# Mutating a nanobody against a DUF2551 domain-containing protein

The target is a DUF2551 domain-containing protein, possibly one domain of it.

Target sequence: MGSIRSKIKSRVEKFIEVDSTGYRRAILCIFIKVKKATIDELHEMLGKKYNVSRNTVASMVGYIHSKLGILRSHKESYKTPMVYTLREEYLDLLMKVVNTPPESSNDAIA

Starting nanobody, numbered sequentially along the chain: QVQLQESGGGLVQPGGSLRLSCAASGTTLAGNFAGWYRQAPGKERELVASINFVDLTNYAESVEGRFTISRDNVKNTLYLQMNSLKPEDTAMYYCRDFDTKSWGQGTQVTVSS

All structures and binding changes here are computed predictions, not measurements.

## Trial 1: Positions 52, 54 and 57

In the binder's CDR2 loop, asparagine 52 goes to threonine, valine 54 to tyrosine and threonine 57 to histidine. Asn52 and the Thr57 backbone hydrogen-bond to target Asn99, while Val54 rests against target Cys29 and Lys33.

The set is predicted to improve binding and is kept. Thr52 now meets target Cys29, Tyr54 spans target Ile30, Lys33 and Met45, and His57 makes little contact. The larger tyrosine may cover this helical surface better, though no mutation is tested alone.

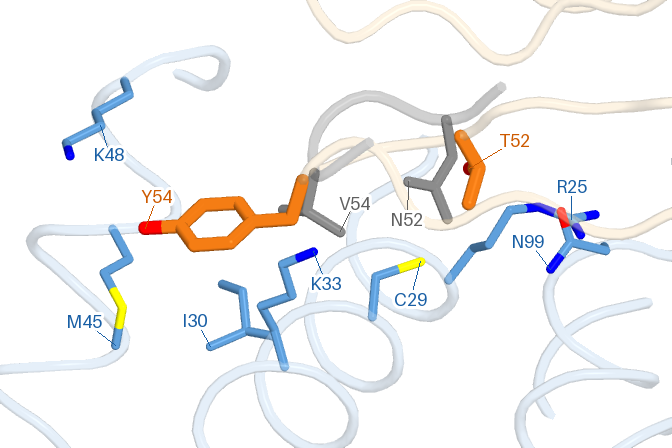
Valine 54 to tyrosine and asparagine 52 to threonine (old side chains gray, new orange), with target Cys29, Lys33 and Met45 in blue. Dashes in these pictures mark polar contacts in a single prediction; some don't hold up in repeat predictions, and the text doesn't count them.

## Trial 2: Positions 33, 51, 52 and 99

The mutations are phenylalanine 33 to threonine, isoleucine 51 to aspartate, threonine 52 to valine and aspartate 99 to glutamine. Phe33, in CDR1, lies against target Arg25, Asn99, Thr100 and Pro101. Ile51 grazes target Asn99, Thr52 touches target Cys29, and Asp99, in CDR3, forms a salt bridge with target Lys49.

This is expected to hurt badly. No reliable binding pose emerges, although losing both an aromatic ring and a charge pair is a plausible cause.

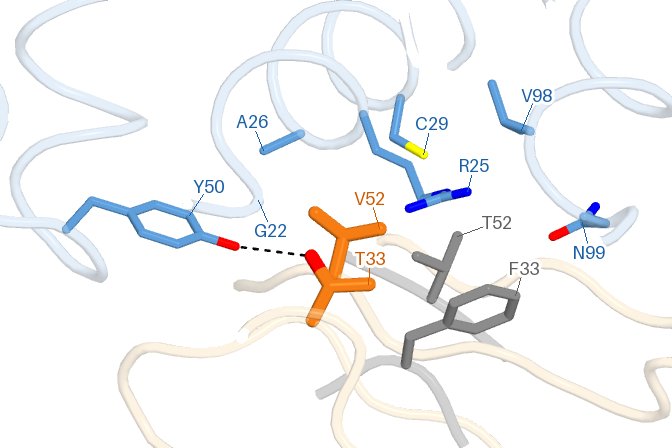
Phenylalanine 33 to threonine and threonine 52 to valine, near target Arg25, Cys29 and Asn99.

## Trial 3: Positions 32, 33, 52 and 56

Asparagine 32 goes to arginine, phenylalanine 33 to tyrosine, threonine 52 to aspartate and leucine 56 to phenylalanine. On the target, the old residues reach Lys49, the Pro101 region, Cys29 and the Cys29/Ile32/Met95 patch, respectively.

The combination is predicted to be very harmful. The binder cannot be placed with confidence, so contacts cannot identify the cause.

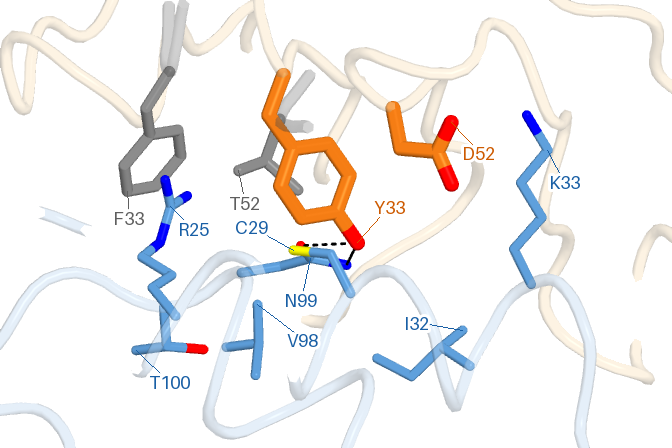
Phenylalanine 33 to tyrosine and threonine 52 to aspartate, near target Arg25, Cys29 and Asn99.

## Trial 4: Position 56

Leucine 56 to serine changes a CDR2 residue that nestles against target Cys29, Ile32 and Met95.

The mutation is predicted to impair binding. Ser56 hydrogen-bonds to target Asn99, but that probably does not repay the loss of leucine's hydrophobic packing.

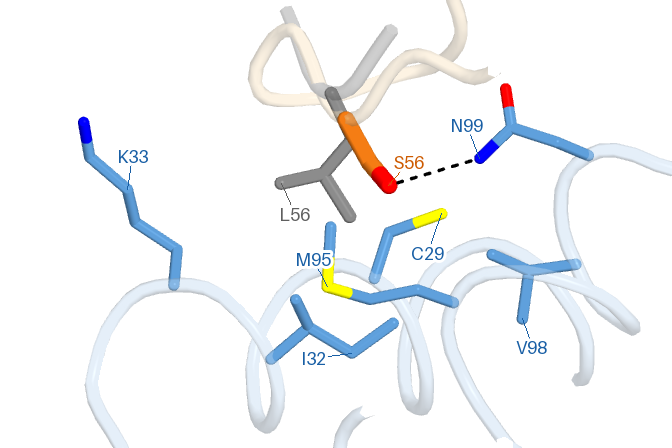
Leucine 56 to serine, with target Cys29, Ile32, Met95 and Asn99.

## Trial 5: Position 32

Asparagine 32 to threonine replaces a CDR1 side chain that hydrogen-bonds to target Lys49.

This is expected to hurt. Thr32 only brushes the lysine, and binder Tyr54 loses contact with target Ile30. The shorter, branched threonine probably cannot put an oxygen where asparagine does.

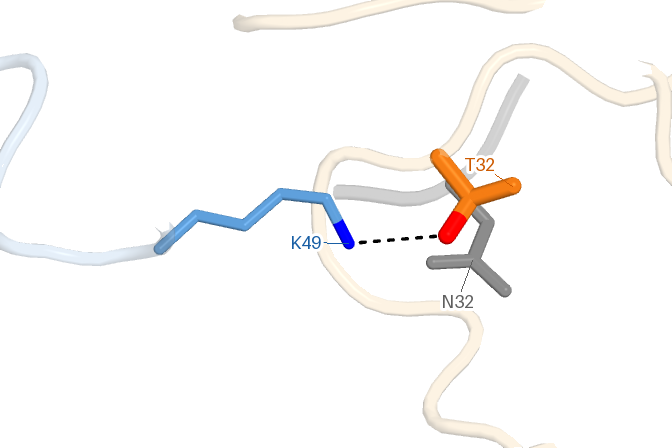
Asparagine 32 to threonine, beside target Lys49.

## Trial 6: Position 56

Leucine 56 to glutamine puts an amide where leucine contacts target Cys29, Ile32 and Met95.

It is predicted to impair binding severely, and no dependable pose is found. Together with the serine result, this suggests that the patch needs a nonpolar partner.

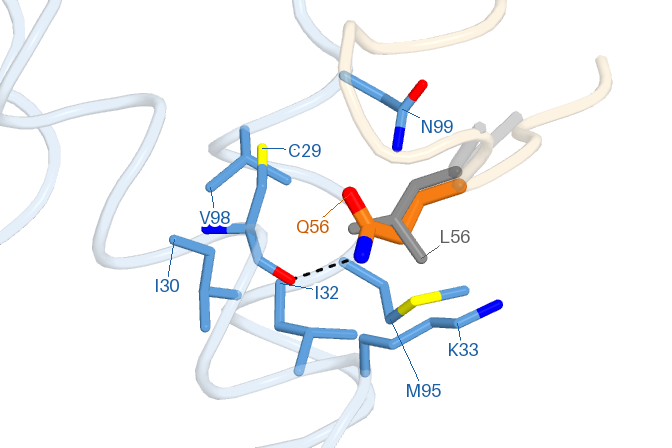
Leucine 56 to glutamine, with target Cys29, Ile32 and Met95.

## Trial 7: Positions 31, 33 and 98

Glycine 31 goes to leucine, phenylalanine 33 to glutamine and phenylalanine 98 to tryptophan. The Gly31 backbone hydrogen-bonds to target Lys49, Phe33 covers target Arg25 and Asn99 through Pro101, and Phe98, in CDR3, leans on target Pro101.

The trio is predicted to be harmful. Leu31 keeps the backbone bond and Trp98 spreads over target Arg25 and Asn99 through Pro102, but Gln33 retains only target Arg25. The added bulk may not compensate for losing the ring at 33.

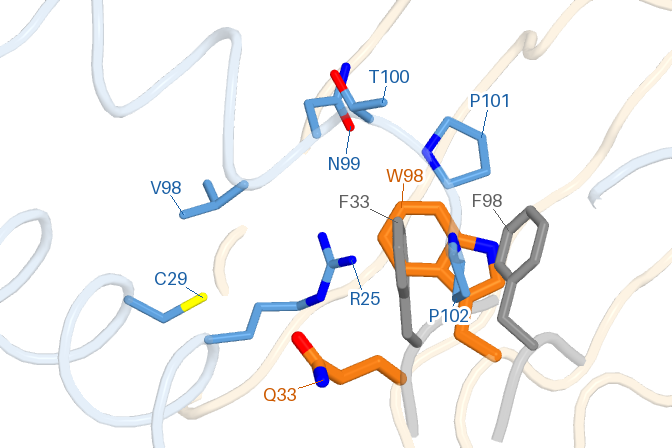
Phenylalanine 33 to glutamine and phenylalanine 98 to tryptophan, with target Arg25, Pro101 and Pro102.

## Trial 8: Positions 33, 54, 58 and 96

Here phenylalanine 33 goes to tyrosine, tyrosine 54 to glutamate, asparagine 58 to leucine and arginine 96 to glutamate. Phe33 and Asn58 both touch target Asn99, Tyr54 covers target Ile30, Lys33 and Met45, and Arg96 has no steady partner.

Together they are expected to hurt greatly. The pose is uncertain, but glutamate may be a poor substitute for a ring on the partly hydrophobic surface under position 54.

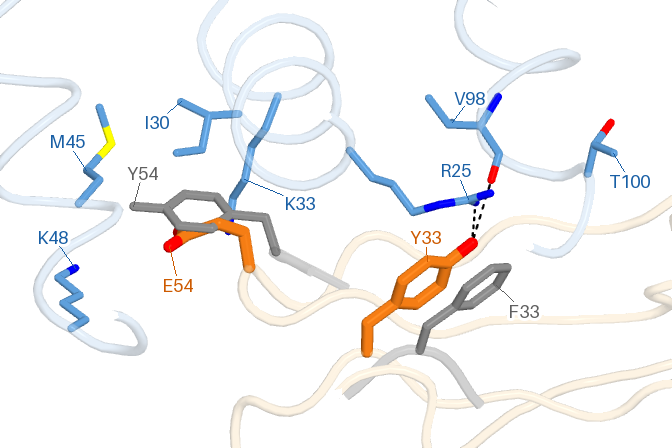
Phenylalanine 33 to tyrosine and tyrosine 54 to glutamate, with target Arg25, Lys33 and Met45.

## Trial 9: Positions 33, 52 and 53

The mutations are phenylalanine 33 to arginine, threonine 52 to tryptophan and phenylalanine 53 to aspartate. Phe33 adjoins target Arg25, Thr52 meets target Cys29, and Phe53 sits among target Ala26, Cys29, Ile30, Lys49 and Tyr50.

They are predicted to be highly harmful, leaving no trustworthy pose. Possible reasons include a carboxylate in a largely nonpolar site and a positive charge beside target Arg25.

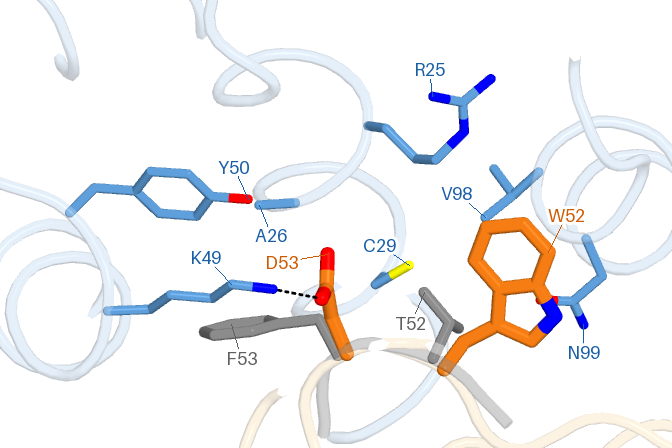
Phenylalanine 53 to aspartate and threonine 52 to tryptophan, with target Ala26, Cys29 and Tyr50.

## Trial 10: Positions 32, 52, 53 and 96

Asparagine 32 goes to threonine, threonine 52 to methionine, phenylalanine 53 to valine and arginine 96 to lysine. Asn32 bonds to target Lys49, Thr52 and Phe53 share target Cys29, and Arg96 lacks a stable contact.

This set is predicted to impair binding sharply, with no reliable placement. Thr32 is already unfavorable alone, and valine probably underfills the space that Phe53 occupies.

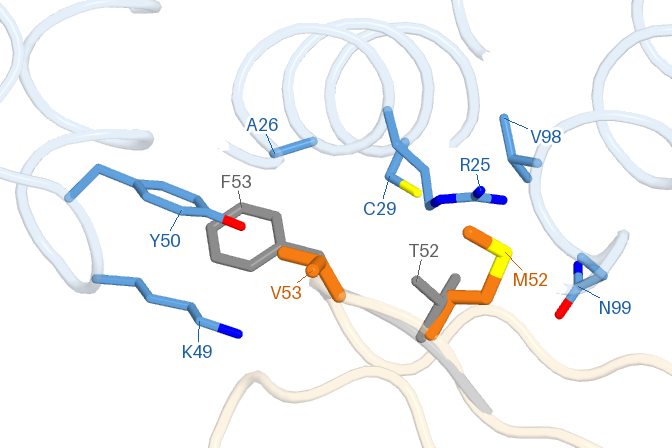
Phenylalanine 53 to valine and threonine 52 to methionine, overlaid on the earlier pose near target Ala26, Cys29 and Tyr50.

## Trial 11: Position 58

Asparagine 58 to aspartate adds a negative charge to a CDR2 residue resting against target Asn99.

The mutation is expected to help and joins those from trial 1 in the best design so far. Asp58 keeps that contact and gains a salt bridge to target Lys96. The likely benefit is a new charge pair with almost no change in shape.

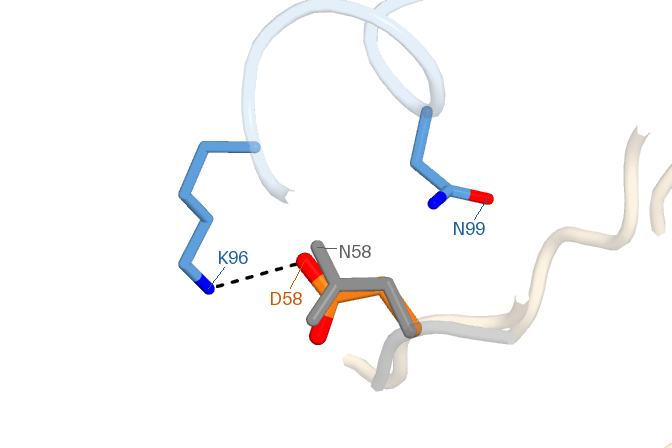
Asparagine 58 to aspartate, with target Lys96 and Asn99.

## Trial 12: Positions 52, 54 and 57

Threonine 52 to asparagine, tyrosine 54 to valine and histidine 57 to threonine reverse trial 1. Thr52 and His57 now only skim the target, while Tyr54 covers target Ile30, Lys33 and Met45.

The reversal is expected to hurt considerably, and the pose becomes uncertain. Tyr54 seems the main loss because it alone makes firm contacts, but the trial does not isolate it.

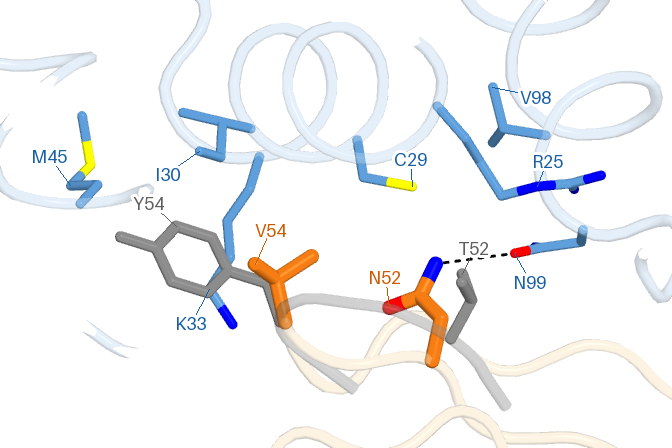
Tyrosine 54 to valine and threonine 52 to asparagine, with target Ile30, Lys33 and Met45.

## Trial 13: Positions 50, 53 and 56

Serine 50 goes to leucine, phenylalanine 53 to leucine and leucine 56 to phenylalanine. Ser50 hydrogen-bonds to target Asn99, Phe53 contacts target Ala26, Cys29, Ile30 and Lys49, and Leu56 covers the patch around target Ile32.

The changes are predicted to be very harmful, and no convincing pose results. Leucine cannot replace serine's hydroxyl, and the two hydrophobic sites may require particular shapes.

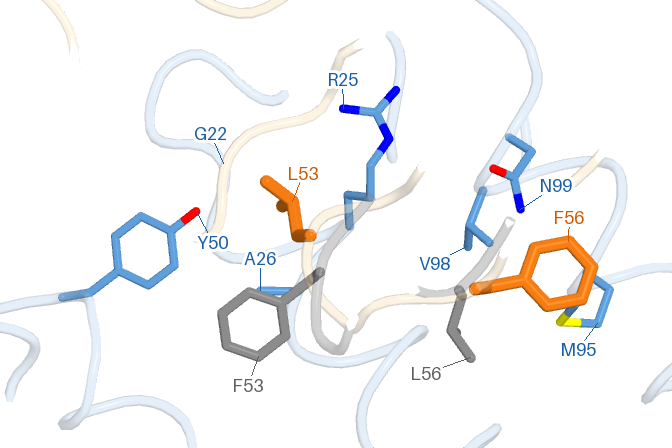
Phenylalanine 53 to leucine and leucine 56 to phenylalanine, overlaid on the earlier pose near target Ala26, Tyr50 and Met95.

## Trial 14: Position 33

Phenylalanine 33 to tyrosine adds a hydroxyl to the ring lying against target Arg25 and Asn99 through Pro102.

It is predicted to impair binding greatly. Tyr33 gains hydrogen bonds to the backbone of target Asn99 and Thr100 but loses target Pro102, and binder Tyr54 loses target Ile30. These modest shifts do not readily explain so large an effect.

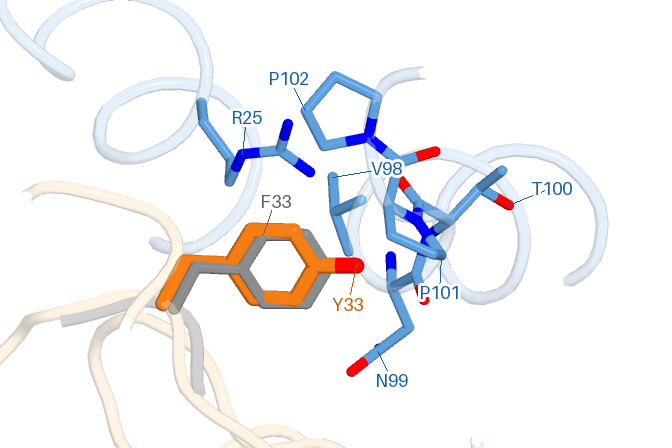
Phenylalanine 33 to tyrosine, with target Arg25, Asn99, Thr100 and Pro101.

## Trial 15: Positions 33, 52 and 54

Phenylalanine 33 to tyrosine comes with threonine 52 to asparagine and tyrosine 54 to valine. Phe33 lines the target loop around Pro101, Thr52 makes only glancing contacts, and Tyr54 spans target Ile30, Lys33 and Met45.

This is expected to hurt severely. No pose is dependable, but the result fits trials 12 and 14, which contain the same mutations.

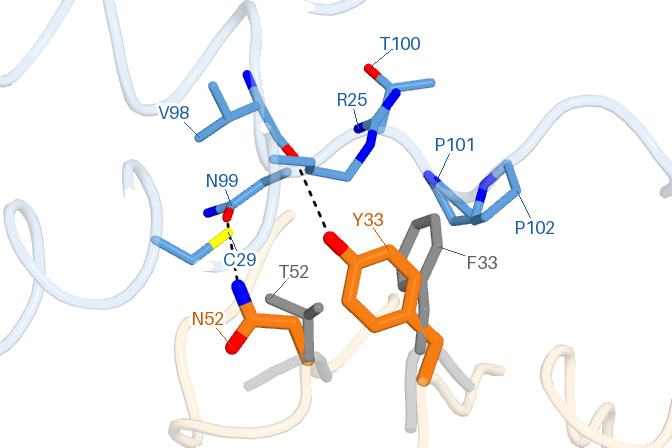
Phenylalanine 33 to tyrosine and threonine 52 to asparagine, with target Arg25, Cys29 and Asn99.

## Trial 16: Positions 33, 52, 57 and 58

Phenylalanine 33 goes to tyrosine, threonine 52 to glutamine, histidine 57 to threonine and aspartate 58 to asparagine. Phe33 lines the same target loop, Thr52 and His57 make little contact, and Asp58 pairs with target Lys96.

The combination is predicted to be helpful and becomes the best design so far. Gln52 rests on target Cys29 and hydrogen-bonds to target Asn99 and the Val98 backbone. Tyr33 contacts target Arg25, Pro101 and Pro102, while binder Phe53 gains target Met45 and Leu46.

Glutamine's longer reach may offset the lost salt bridge and let Tyr33 sit differently than in trial 14. No single mutation can take the credit, but the effect of Tyr33 appears to depend on its neighbors.

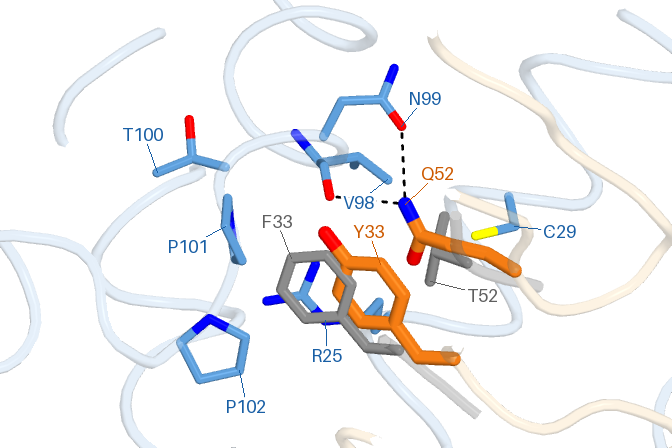
Phenylalanine 33 to tyrosine and threonine 52 to glutamine, with target Cys29, Val98, Asn99 and Pro101.

## Trial 17: Positions 53, 55 and 58

The mutations are phenylalanine 53 to tyrosine, aspartate 55 to methionine and asparagine 58 to lysine. Phe53 is surrounded by target Ala26, Ile30, Met45, Leu46, Lys49 and Tyr50. Asp55 grazes target Lys33, and Asn58 touches target Asn99.

They are predicted to impair binding heavily, with no reliable pose. A hydroxyl may fit poorly in the site around position 53, and Lys58 could repel target Lys96.

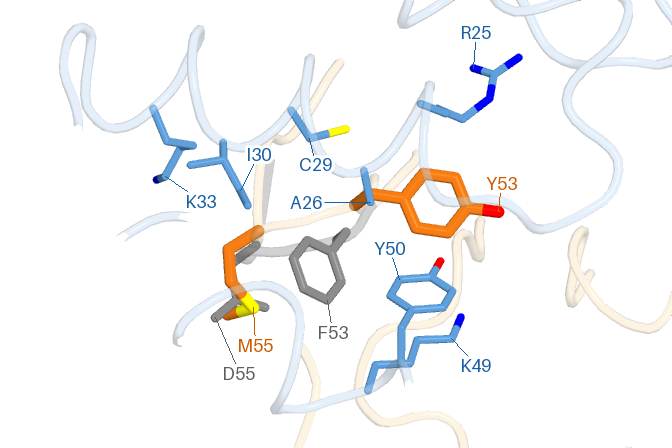
Phenylalanine 53 to tyrosine and aspartate 55 to methionine, overlaid on the earlier pose near target Ile30, Lys33 and Tyr50.

## Trial 18: Position 98

Phenylalanine 98 to threonine replaces a CDR3 ring lying along target Pro101, Pro102 and Glu103.

The mutation is expected to hurt. Thr98 reaches only target Pro102, and binder Phe53 loses target Met45. Aromatic faces pair well with proline rings, which probably explains the preference for phenylalanine.

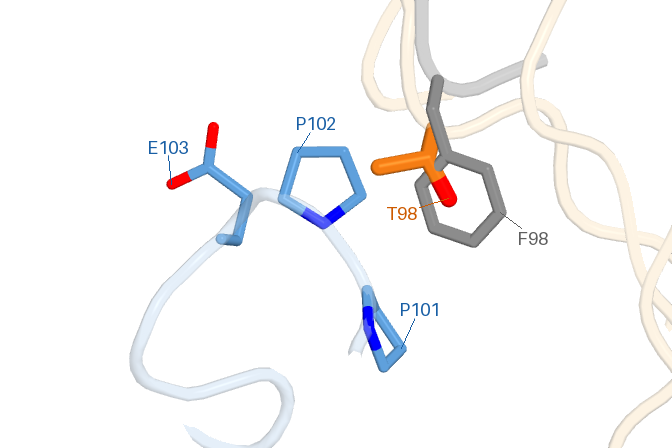
Phenylalanine 98 to threonine, with target Pro101, Pro102 and Glu103.

## What this target wants from a binder

The overall best design comes from trial 16 and is predicted to bind far better than the start. Its net mutations are phenylalanine 33 to tyrosine, asparagine 52 to glutamine and valine 54 to tyrosine.

Final sequence: QVQLQESGGGLVQPGGSLRLSCAASGTTLAGNYAGWYRQAPGKERELVASIQFYDLTNYAESVEGRFTISRDNVKNTLYLQMNSLKPEDTAMYYCRDFDTKSWGQGTQVTVSS

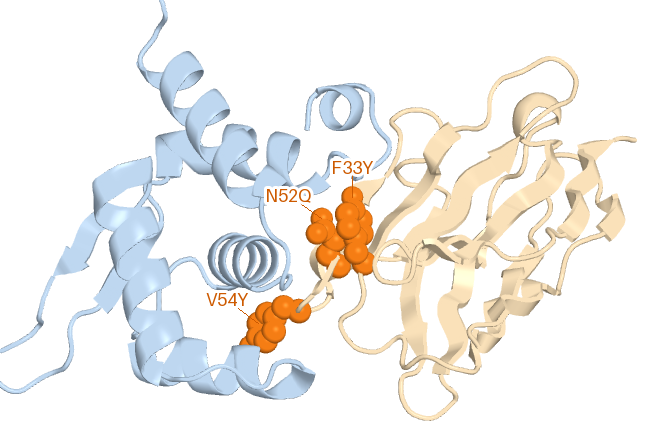
The final complex, with the target pale blue, the binder pale orange and side chains that differ from the start as orange spheres.

Against the target's helices, the predictions favor a hydrophobic CDR2 face built from Phe53, Tyr54 and Leu56. Against its loop at Pro101 and Pro102, they favor aromatic rings at binder positions 33 and 98, supported by framework Leu47. Tyrosine at 33 is favored only in the combination that includes Gln52, which hydrogen-bonds to target Val98 and Asn99.

Around this core, the favored design keeps polar partners for the target's charges. Binder Asn32, Asp99 and the Gly31 backbone hold target Lys49, while binder Tyr37 and Arg96 engage target Glu103. Aspartate at binder position 58 is predicted to help in one background but is not essential.

The predictions argue against polar residues at binder position 56, threonine at 32 or 98, and tyrosine at 33 on its own. Replacing Phe53 or Tyr54 also looks risky, although that evidence comes only from combined mutations.